Researcher: The target is a DUF2513 domain-containing protein from Bacteroidota. Its site is mostly helical, with some strand and loop residues, and the binder is a nanobody, numbered sequentially along its chain.

The target sequence is MQFITDDLQQRWWTLEAQLVERFGKKPDLEAILFLIGLQETGFIQEKISKEQKQDLMHVAVCTVLAQSGYYAVEGKDGDGWPHFRQLKELPVMPLPDQENFIKDHVLLYFQQSELPKE

The starting binder is EVQLVESGGGLVQPGGSLRLSCAASGFTLSDYPMSWVRQAPGKGLEWIGRIPGRVYIYYNPSLQSLVTISRDNSKNTLYLQMNSLRAEDTATYYCARTDIYGLYEEYWGQGTTVTVSS

This is the structural model for those sequences.
């Protein structure tokens, strides 16, 4: 059950606490999205370029928004990068609401996804 | 101050080719997803394509065979290559920087006008 109308900040702090327990430090939203991108691609490199970081962020954003039908995953290429097709336009919203919109979907992702073991 | 300055527009004959440039200043181009958008006279905005990082490039399906987006990070410059131009491609062409999540165009250039005419 997702609580989109609940106190978003409380649910977000709960996630942060779970991630601190797992990874040893508190990630911000960008770091959490980066981790989702790494998980969804299986990408493994010691150094990640700025452009690769943007690709991983893109994967994460599309993945979490696919849960509400904004994108569909249409397979992966030979290097493990998923392909996305946009299915509907994003709602128009002010900047603070855009971040909360993403956070809501990140919370949904971790509620519905099996978390990887360490 | 974030600035985007498009150039390379002008008069071109049908069937011709043109490369537009978007010089970015006030930020590092490789840190952000970038888009090209156009507006024909009396019409709404038409999305051309987006380049989130190095792996992903998305094009409007109706334009995909006619356009190529690239960037040159050493010059902090985004490019739009257009081929086989038609009168219907007459428009003002804008580059835009999205937010860090790649959802919405936040900063726009002033545009460069392309006229396709005999």

Modeller: Every structure and outcome here is computed, and none of these binders has been made or assayed. Each candidate carries a binder edit and is compared with the parent sequence, meaning the best design so far.

Researcher: Is tyrosine 104 to tryptophan, in CDR3, enhancing, neutral or detrimental for affinity?

Modeller: Neutral, as predicted. Tyr104 hydrogen-bonds to the backbone of target Pro91 and rests on target Gln98. Tryptophan keeps both and also reaches target Met93 and Phe101. Elsewhere, binder Leu103 meets target Leu65, but binder Tyr101 loses its hydrogen bond to target Glu99, so gains and losses may cancel. Tyrosine stays.

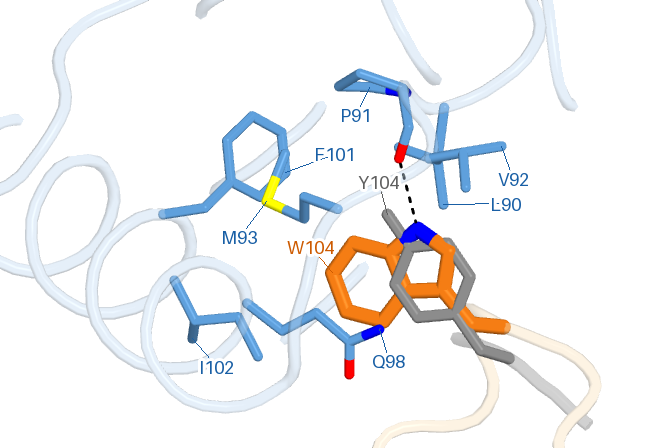
Tyrosine 104 to tryptophan, with the old side chain gray, the new one orange, and target residues including Pro91, Met93 and Gln98 blue. These views use one predicted model apiece and draw its polar contacts as dashes; a bond that most other predictions lack is treated as absent in the text.

Researcher: Does the candidate with tyrosine 32 to leucine, in CDR1, retain less affinity than the parent sequence?

Modeller: No, its predicted affinity is about the same. Either side chain only grazes target Gln54, suggesting that the ring contributes little. Binder Tyr56 picks up packing against target Pro82, but the edit is not kept.

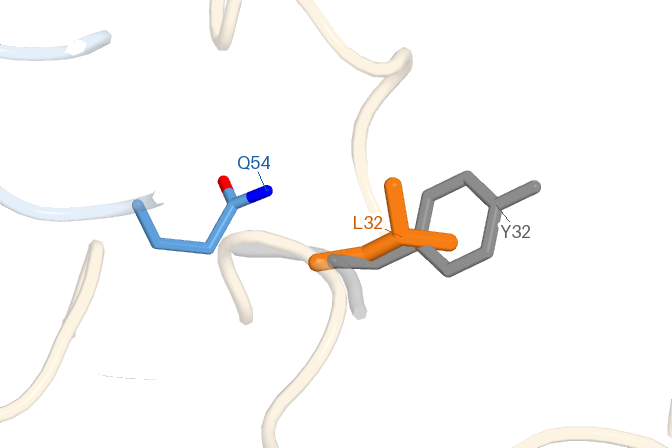
Tyrosine 32 to leucine, beside target Gln54.

Researcher: Leucine 103 to isoleucine, in CDR3, would impair recognition. True?

Modeller: True, recognition is predicted to suffer. Leucine lies against target Val61, Leu90 and Ile102, and isoleucine misses Val61. Binder Tyr58 also loses its hydrogen bond to target His58, although binder Pro33 gains contact with target Gln54. Branching next to the backbone may suit this hydrophobic patch poorly, and leucine stays.

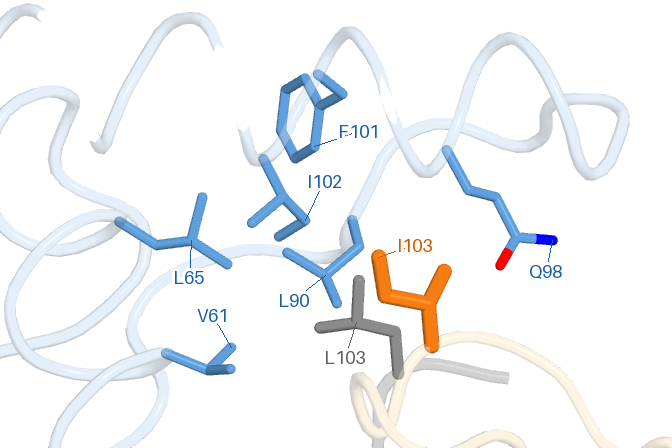
Leucine 103 to isoleucine, among target Val61, Leu90 and Ile102.

Researcher: Does tyrosine 101 to aspartate, also in CDR3, improve complementarity?

Modeller: No, predicted binding becomes far worse. Tyrosine nestles among target Leu29, Leu33, Met57 and Ile102 and hydrogen-bonds to target Glu99. This candidate cannot be placed reliably, so its contacts are unknown, but burying a charge among those nonpolar side chains is probably costly.

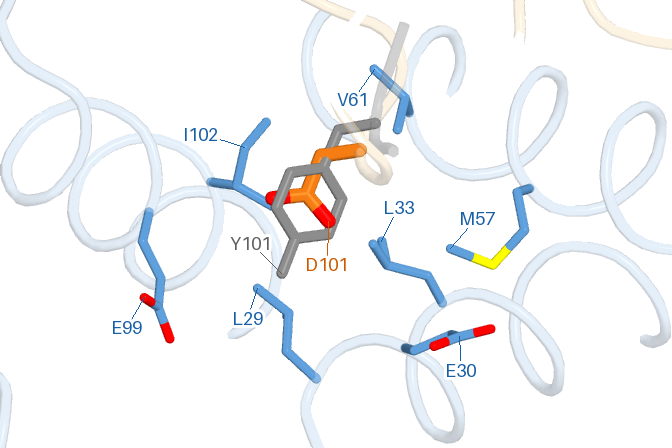
Tyrosine 101 to aspartate, with target Leu29, Leu33 and Glu99.

Researcher: With tyrosine 101 to valine instead, would the binder hold on more firmly?

Modeller: No, it is expected to hold less firmly. The pose is again uncertain. Valine is hydrophobic, but it may be too short to reach the target leucines that the ring touches. Tyr101 stays.

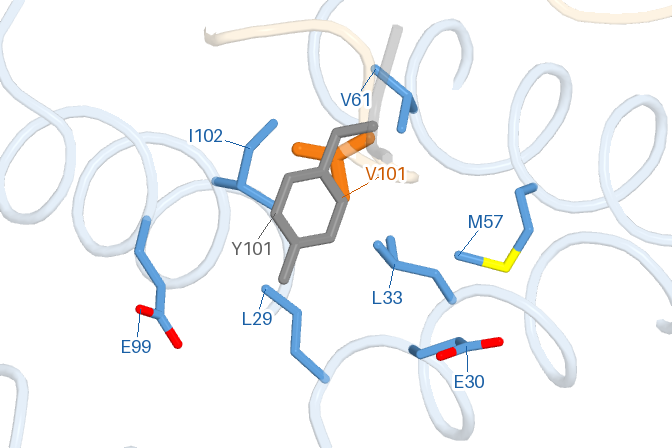
Tyrosine 101 to valine, with target Leu29, Leu33 and Ile102.

Researcher: After glycine 53 to asparagine, in CDR2, does the binder attach better?

Modeller: No, it is predicted to attach far less well. Gly53 makes a backbone hydrogen bond with target Asp55, and no dependable structure emerges with asparagine. The loop may lack room for a side chain here, or need glycine's backbone freedom. Glycine stays.

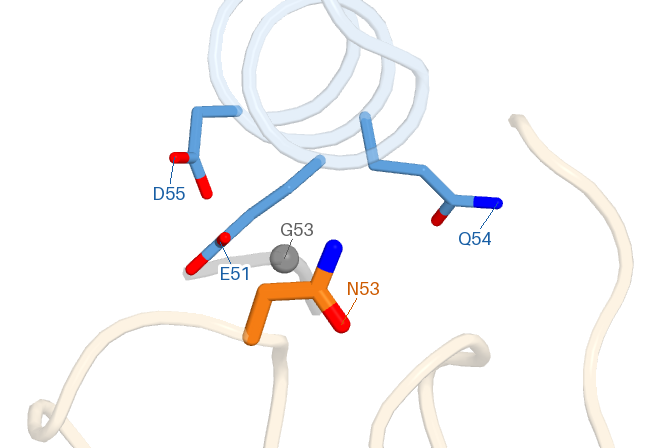
Glycine 53 to asparagine, near target Glu51, Gln54 and Asp55.

Researcher: How would you classify tyrosine 56 to glutamate, in CDR2?

Modeller: Detrimental to predicted affinity. Tyrosine sits against target Asp55, His58, Val59 and Trp81 and hydrogen-bonds to the backbone of target Pro82. Glutamate's placement is unresolved, but it removes the aromatic surface and could be repelled by target Asp55. The edit is dropped.

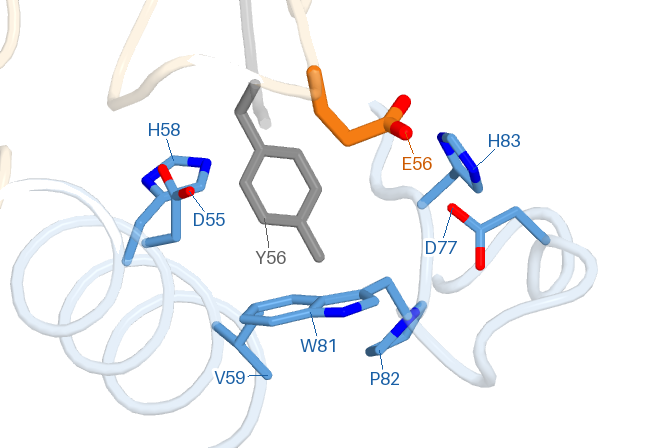
Tyrosine 56 to glutamate, with target Asp55, His58 and Trp81.

Researcher: Does arginine 54 to lysine, in CDR2, leave the binder with less affinity?

Modeller: No, it is predicted to have more. Both residues lean on target Glu51 and make a backbone hydrogen bond with target Asp55, and both bring positive charge to these acidic neighbours. Binder Tyr56 gains packing against target Pro82, but that also appears with leucine at binder position 32 without benefit, so the contacts leave the gain unexplained. Lys54 enters the parent sequence.

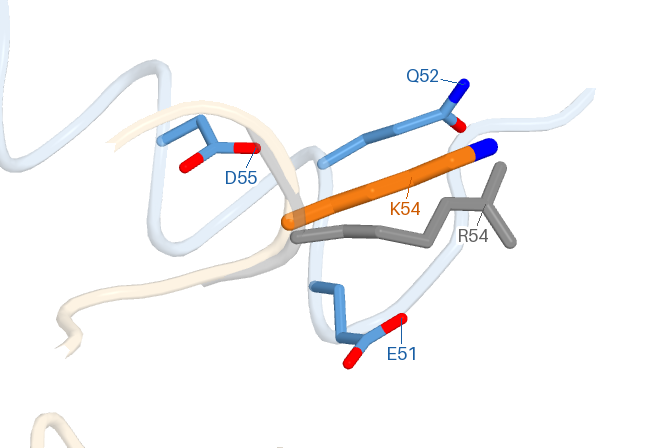
Arginine 54 to lysine, beside target Glu51 and Asp55.

Researcher: Is it true that tyrosine 56 to tryptophan would impair recognition?

Modeller: True, and the predicted loss is large. Tyrosine fits among target Asp55, His58, Val59, Trp81 and Pro82, whereas the tryptophan candidate has no trustworthy pose. The double ring is plausibly too bulky for that space, and tyrosine stays.

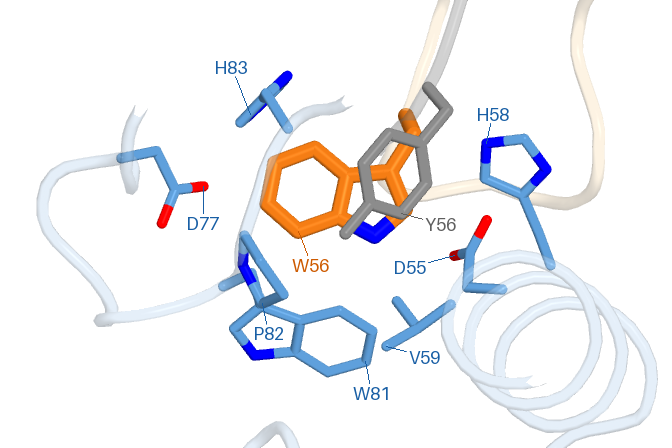
Tyrosine 56 to tryptophan, with target His58, Val59, Trp81 and Pro82.

Researcher: Does tyrosine 104 to leucine make the interface more complementary?

Modeller: No, modelled binding worsens. Leucine touches target Leu95 but gives up target Gln98 and the hydrogen bond to target Pro91. A side chain with no polar group may be a poor match for this partly polar spot. The edit is not kept.

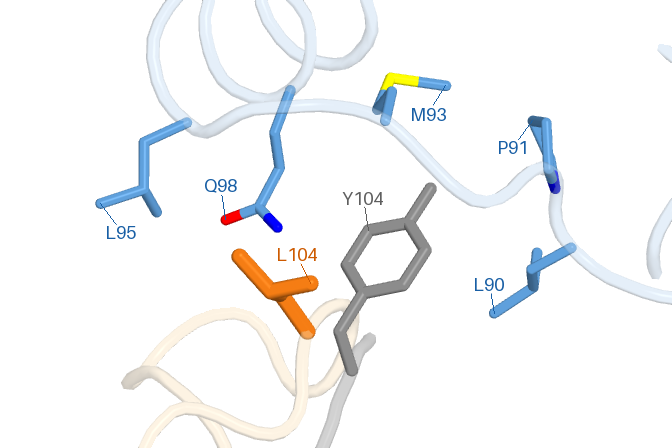
Tyrosine 104 to leucine, near target Pro91, Leu95 and Gln98.

Researcher: Would proline 52 to isoleucine, in CDR2, give a firmer hold?

Modeller: Yes, the predicted hold is firmer. Proline contacts target His58, while isoleucine spans target Gln54 and His58, about one helical turn apart. That wider coverage may outweigh the packing lost between binder Asp31 and target Lys50, and between binder Lys54 and target Glu51. Ile52 joins Lys54 in the parent sequence.

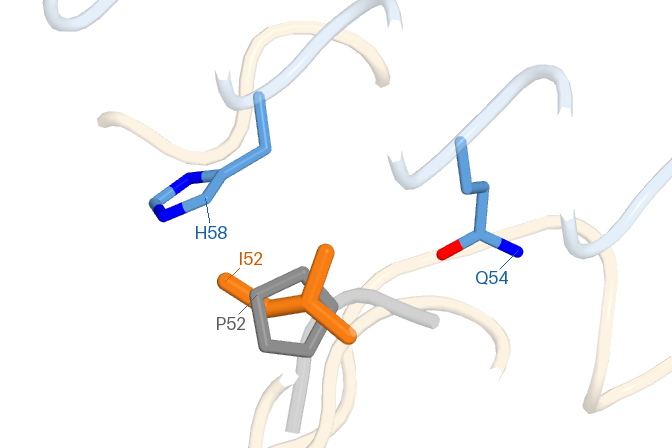
Proline 52 to isoleucine, beside target Gln54 and His58.

Researcher: Is attachment better after valine 55 to leucine, in CDR2?

Modeller: No, it is computed to be about as before. Both residues press against target Asp55 and Trp81 and keep the backbone hydrogen bond with that aspartate, so extra length seems to add little. Binder Tyr101 gains contact with target Val61, but valine stays.

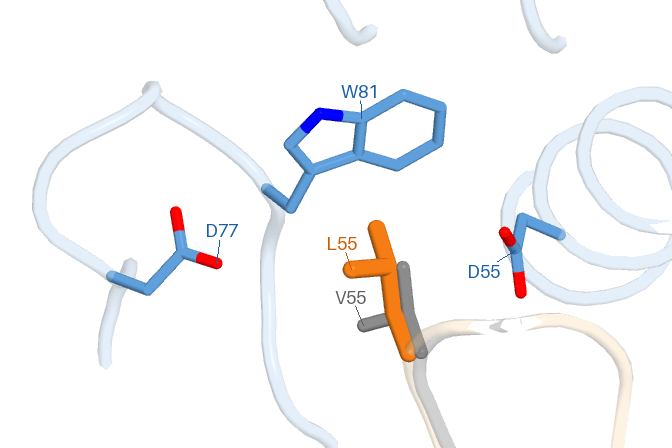
Valine 55 to leucine, with target Asp55, Asp77 and Trp81.

Researcher: Is lysine 54 to histidine enhancing, neutral or detrimental?

Modeller: Neutral in the prediction. Histidine keeps the backbone hydrogen bond with target Asp55 and restores contact with target Glu51. Since histidine is mostly uncharged at neutral pH, a full positive charge may be unnecessary here. Lysine remains.

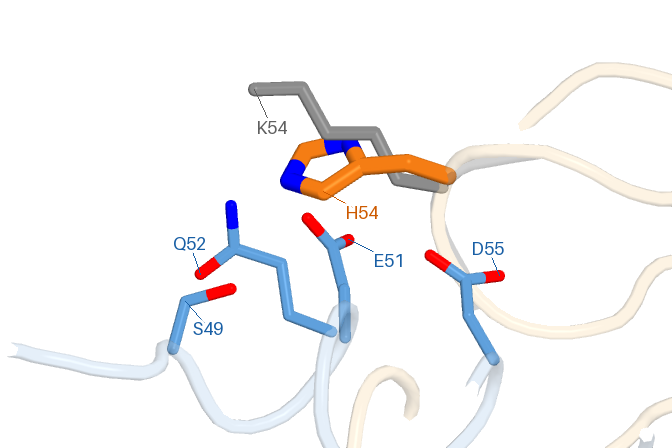
Lysine 54 to histidine, near target Glu51 and Asp55.

Researcher: Does the candidate with leucine 103 to methionine retain less affinity?

Modeller: No, it is expected to retain about the same. Leucine now contacts target Leu90 and Ile102, and methionine adds target Phe101. Binder Gly53 and Tyr56 gain backbone hydrogen bonds with target Asp55, and binder Lys54 meets target Glu51, without net benefit. Flexible methionine may adapt to this patch more easily than isoleucine. Leucine is retained.

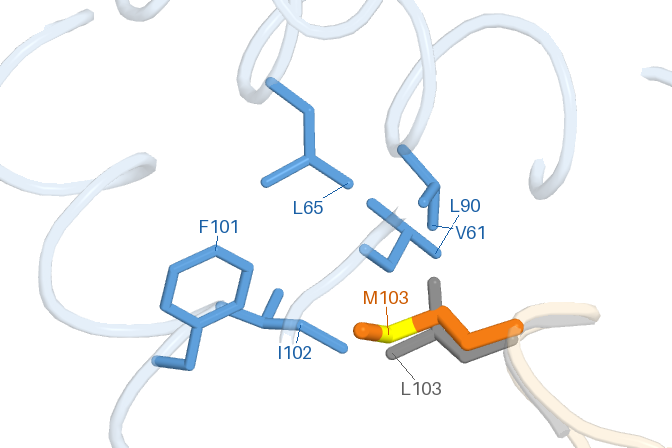
Leucine 103 to methionine, among target Leu90, Phe101 and Ile102.

Researcher: Proline 33 to asparagine, in CDR1, would impair recognition. True?

Modeller: True, according to the prediction. Both residues merely brush target Gln54, and binder Tyr56 even gains contact with target Phe84, so the contacts do not explain it. Proline's rigidity may help shape the loop, and it stays.

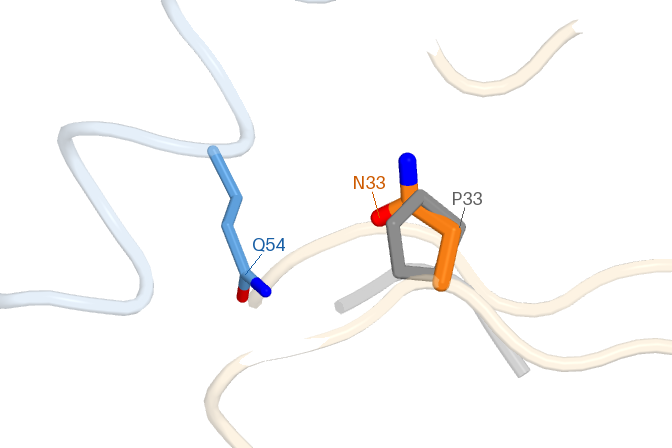
Proline 33 to asparagine, beside target Gln54.

Researcher: Does tyrosine 101 to leucine improve the fit?

Modeller: No, predicted binding is essentially unchanged. Tyrosine now contacts target Leu29, Leu33, Ile102 and Glu99, hydrogen-bonding to the last. Leucine settles on target Leu33 and Val61, while binder Tyr56 gains target Phe84. Considering aspartate and valine too, hydrophobic reach seems more important than the hydrogen bond. Tyrosine remains.

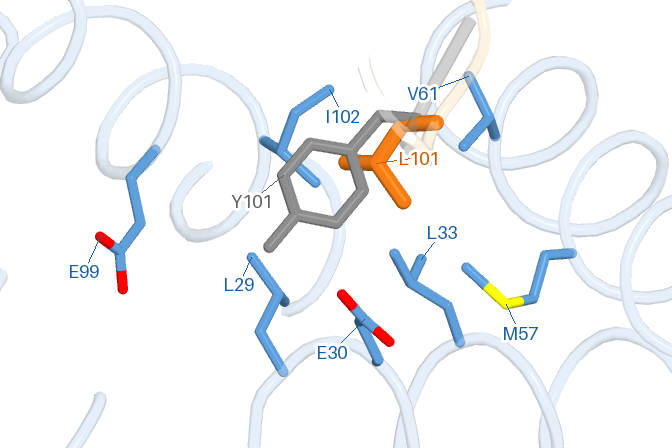
Tyrosine 101 to leucine, with target Leu33, Val61 and Glu99.

Researcher: Would the binder grip more firmly with tyrosine 56 to phenylalanine?

Modeller: No, the modelled grip is about as firm. Phenylalanine keeps target Asp55, His58, Val59 and Trp81, loses both packing and hydrogen bonding with target Pro82, and adds target His83. The single aromatic ring appears to matter more than its hydroxyl. The parent sequence stands.

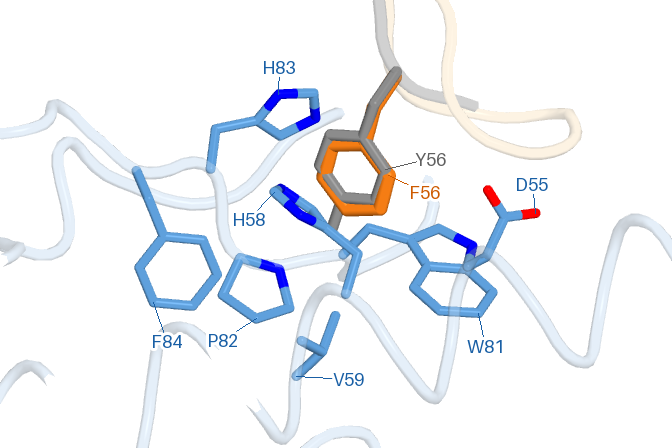
Tyrosine 56 to phenylalanine, with target His58, Trp81, Pro82 and His83.

Researcher: After tyrosine 104 to asparagine, does the binder attach better?

Modeller: No, predicted attachment is about as before. Tyrosine lies on target Leu90 and Gln98 and bonds to target Pro91, whereas asparagine only skims target Pro91, Val92, Met93 and Gln98. New contacts from binder Leu103 to target Gln98 and binder Tyr56 to target Phe84 may compensate. Tyrosine stays.

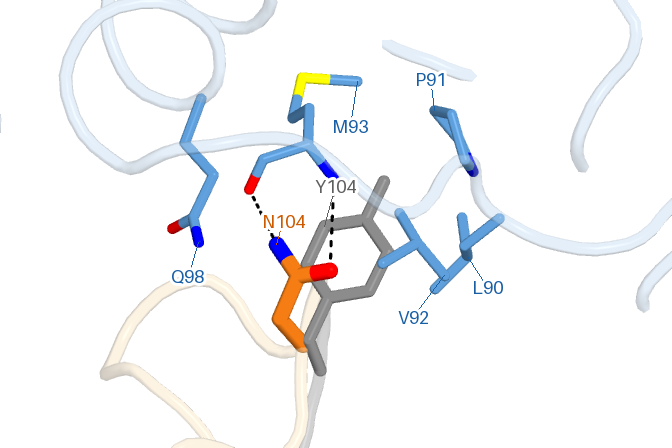
Tyrosine 104 to asparagine, near target Pro91, Met93 and Gln98.

Researcher: How would you classify aspartate 31 to glutamine, in CDR1?

Modeller: Neutral for computed affinity. Both make a backbone hydrogen bond with target Gln54, which probably depends little on the side chain. Glutamine adds packing against target Lys50, but is not carried forward.

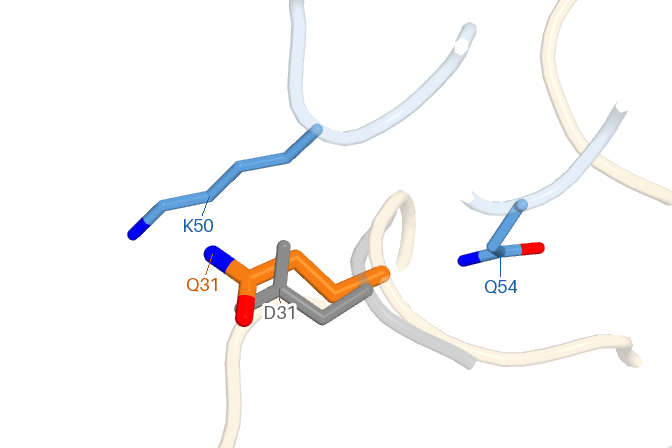
Aspartate 31 to glutamine, beside target Lys50 and Gln54.

Researcher: Which design is best overall?

Modeller: The one combining arginine 54 to lysine with proline 52 to isoleucine. It is predicted to bind far better than the start, with moderate confidence in the modelled interface.

Its sequence is EVQLVESGGGLVQPGGSLRLSCAASGFTLSDYPMSWVRQAPGKGLEWIGRIIGKVYIYYNPSLQSLVTISRDNSKNTLYLQMNSLRAEDTATYYCARTDIYGLYEEYWGQGTTVTVSS

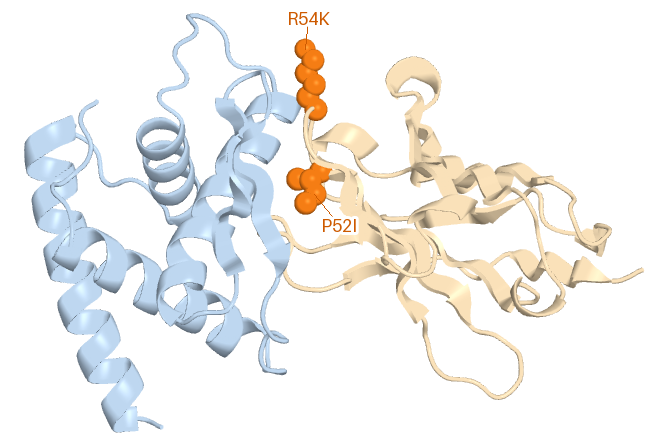
The final complex, with the target pale blue, the binder pale orange, and the changed binder side chains, Ile52 and Lys54, as orange spheres.

Researcher: What does this target want from a binder?

Modeller: The predictions favor an interface carried by CDR2 and CDR3. In CDR2, that means isoleucine at 52 across target Gln54 and His58, glycine at 53, and lysine or histidine over arginine at 54. Valine or leucine serves at 55, with backbone hydrogen bonds tying the loop to target Asp55. Position 56 does best with tyrosine or phenylalanine against target His58 and Trp81.

In CDR3, they favor tyrosine or leucine at 101 to reach target Leu33, and leucine or methionine at 103 against target Leu90 and Ile102. Position 104 accepts tyrosine, tryptophan or asparagine, all capable of hydrogen bonding. In CDR1, positions 31 and 32 tolerate the edits tried, while proline is preferred at 33.

The largest predicted penalties come from asparagine at binder position 53, tryptophan at 56 and aspartate at 101. Asparagine at 33, glutamate at 56, valine at 101, isoleucine at 103 and leucine at 104 are also disfavored.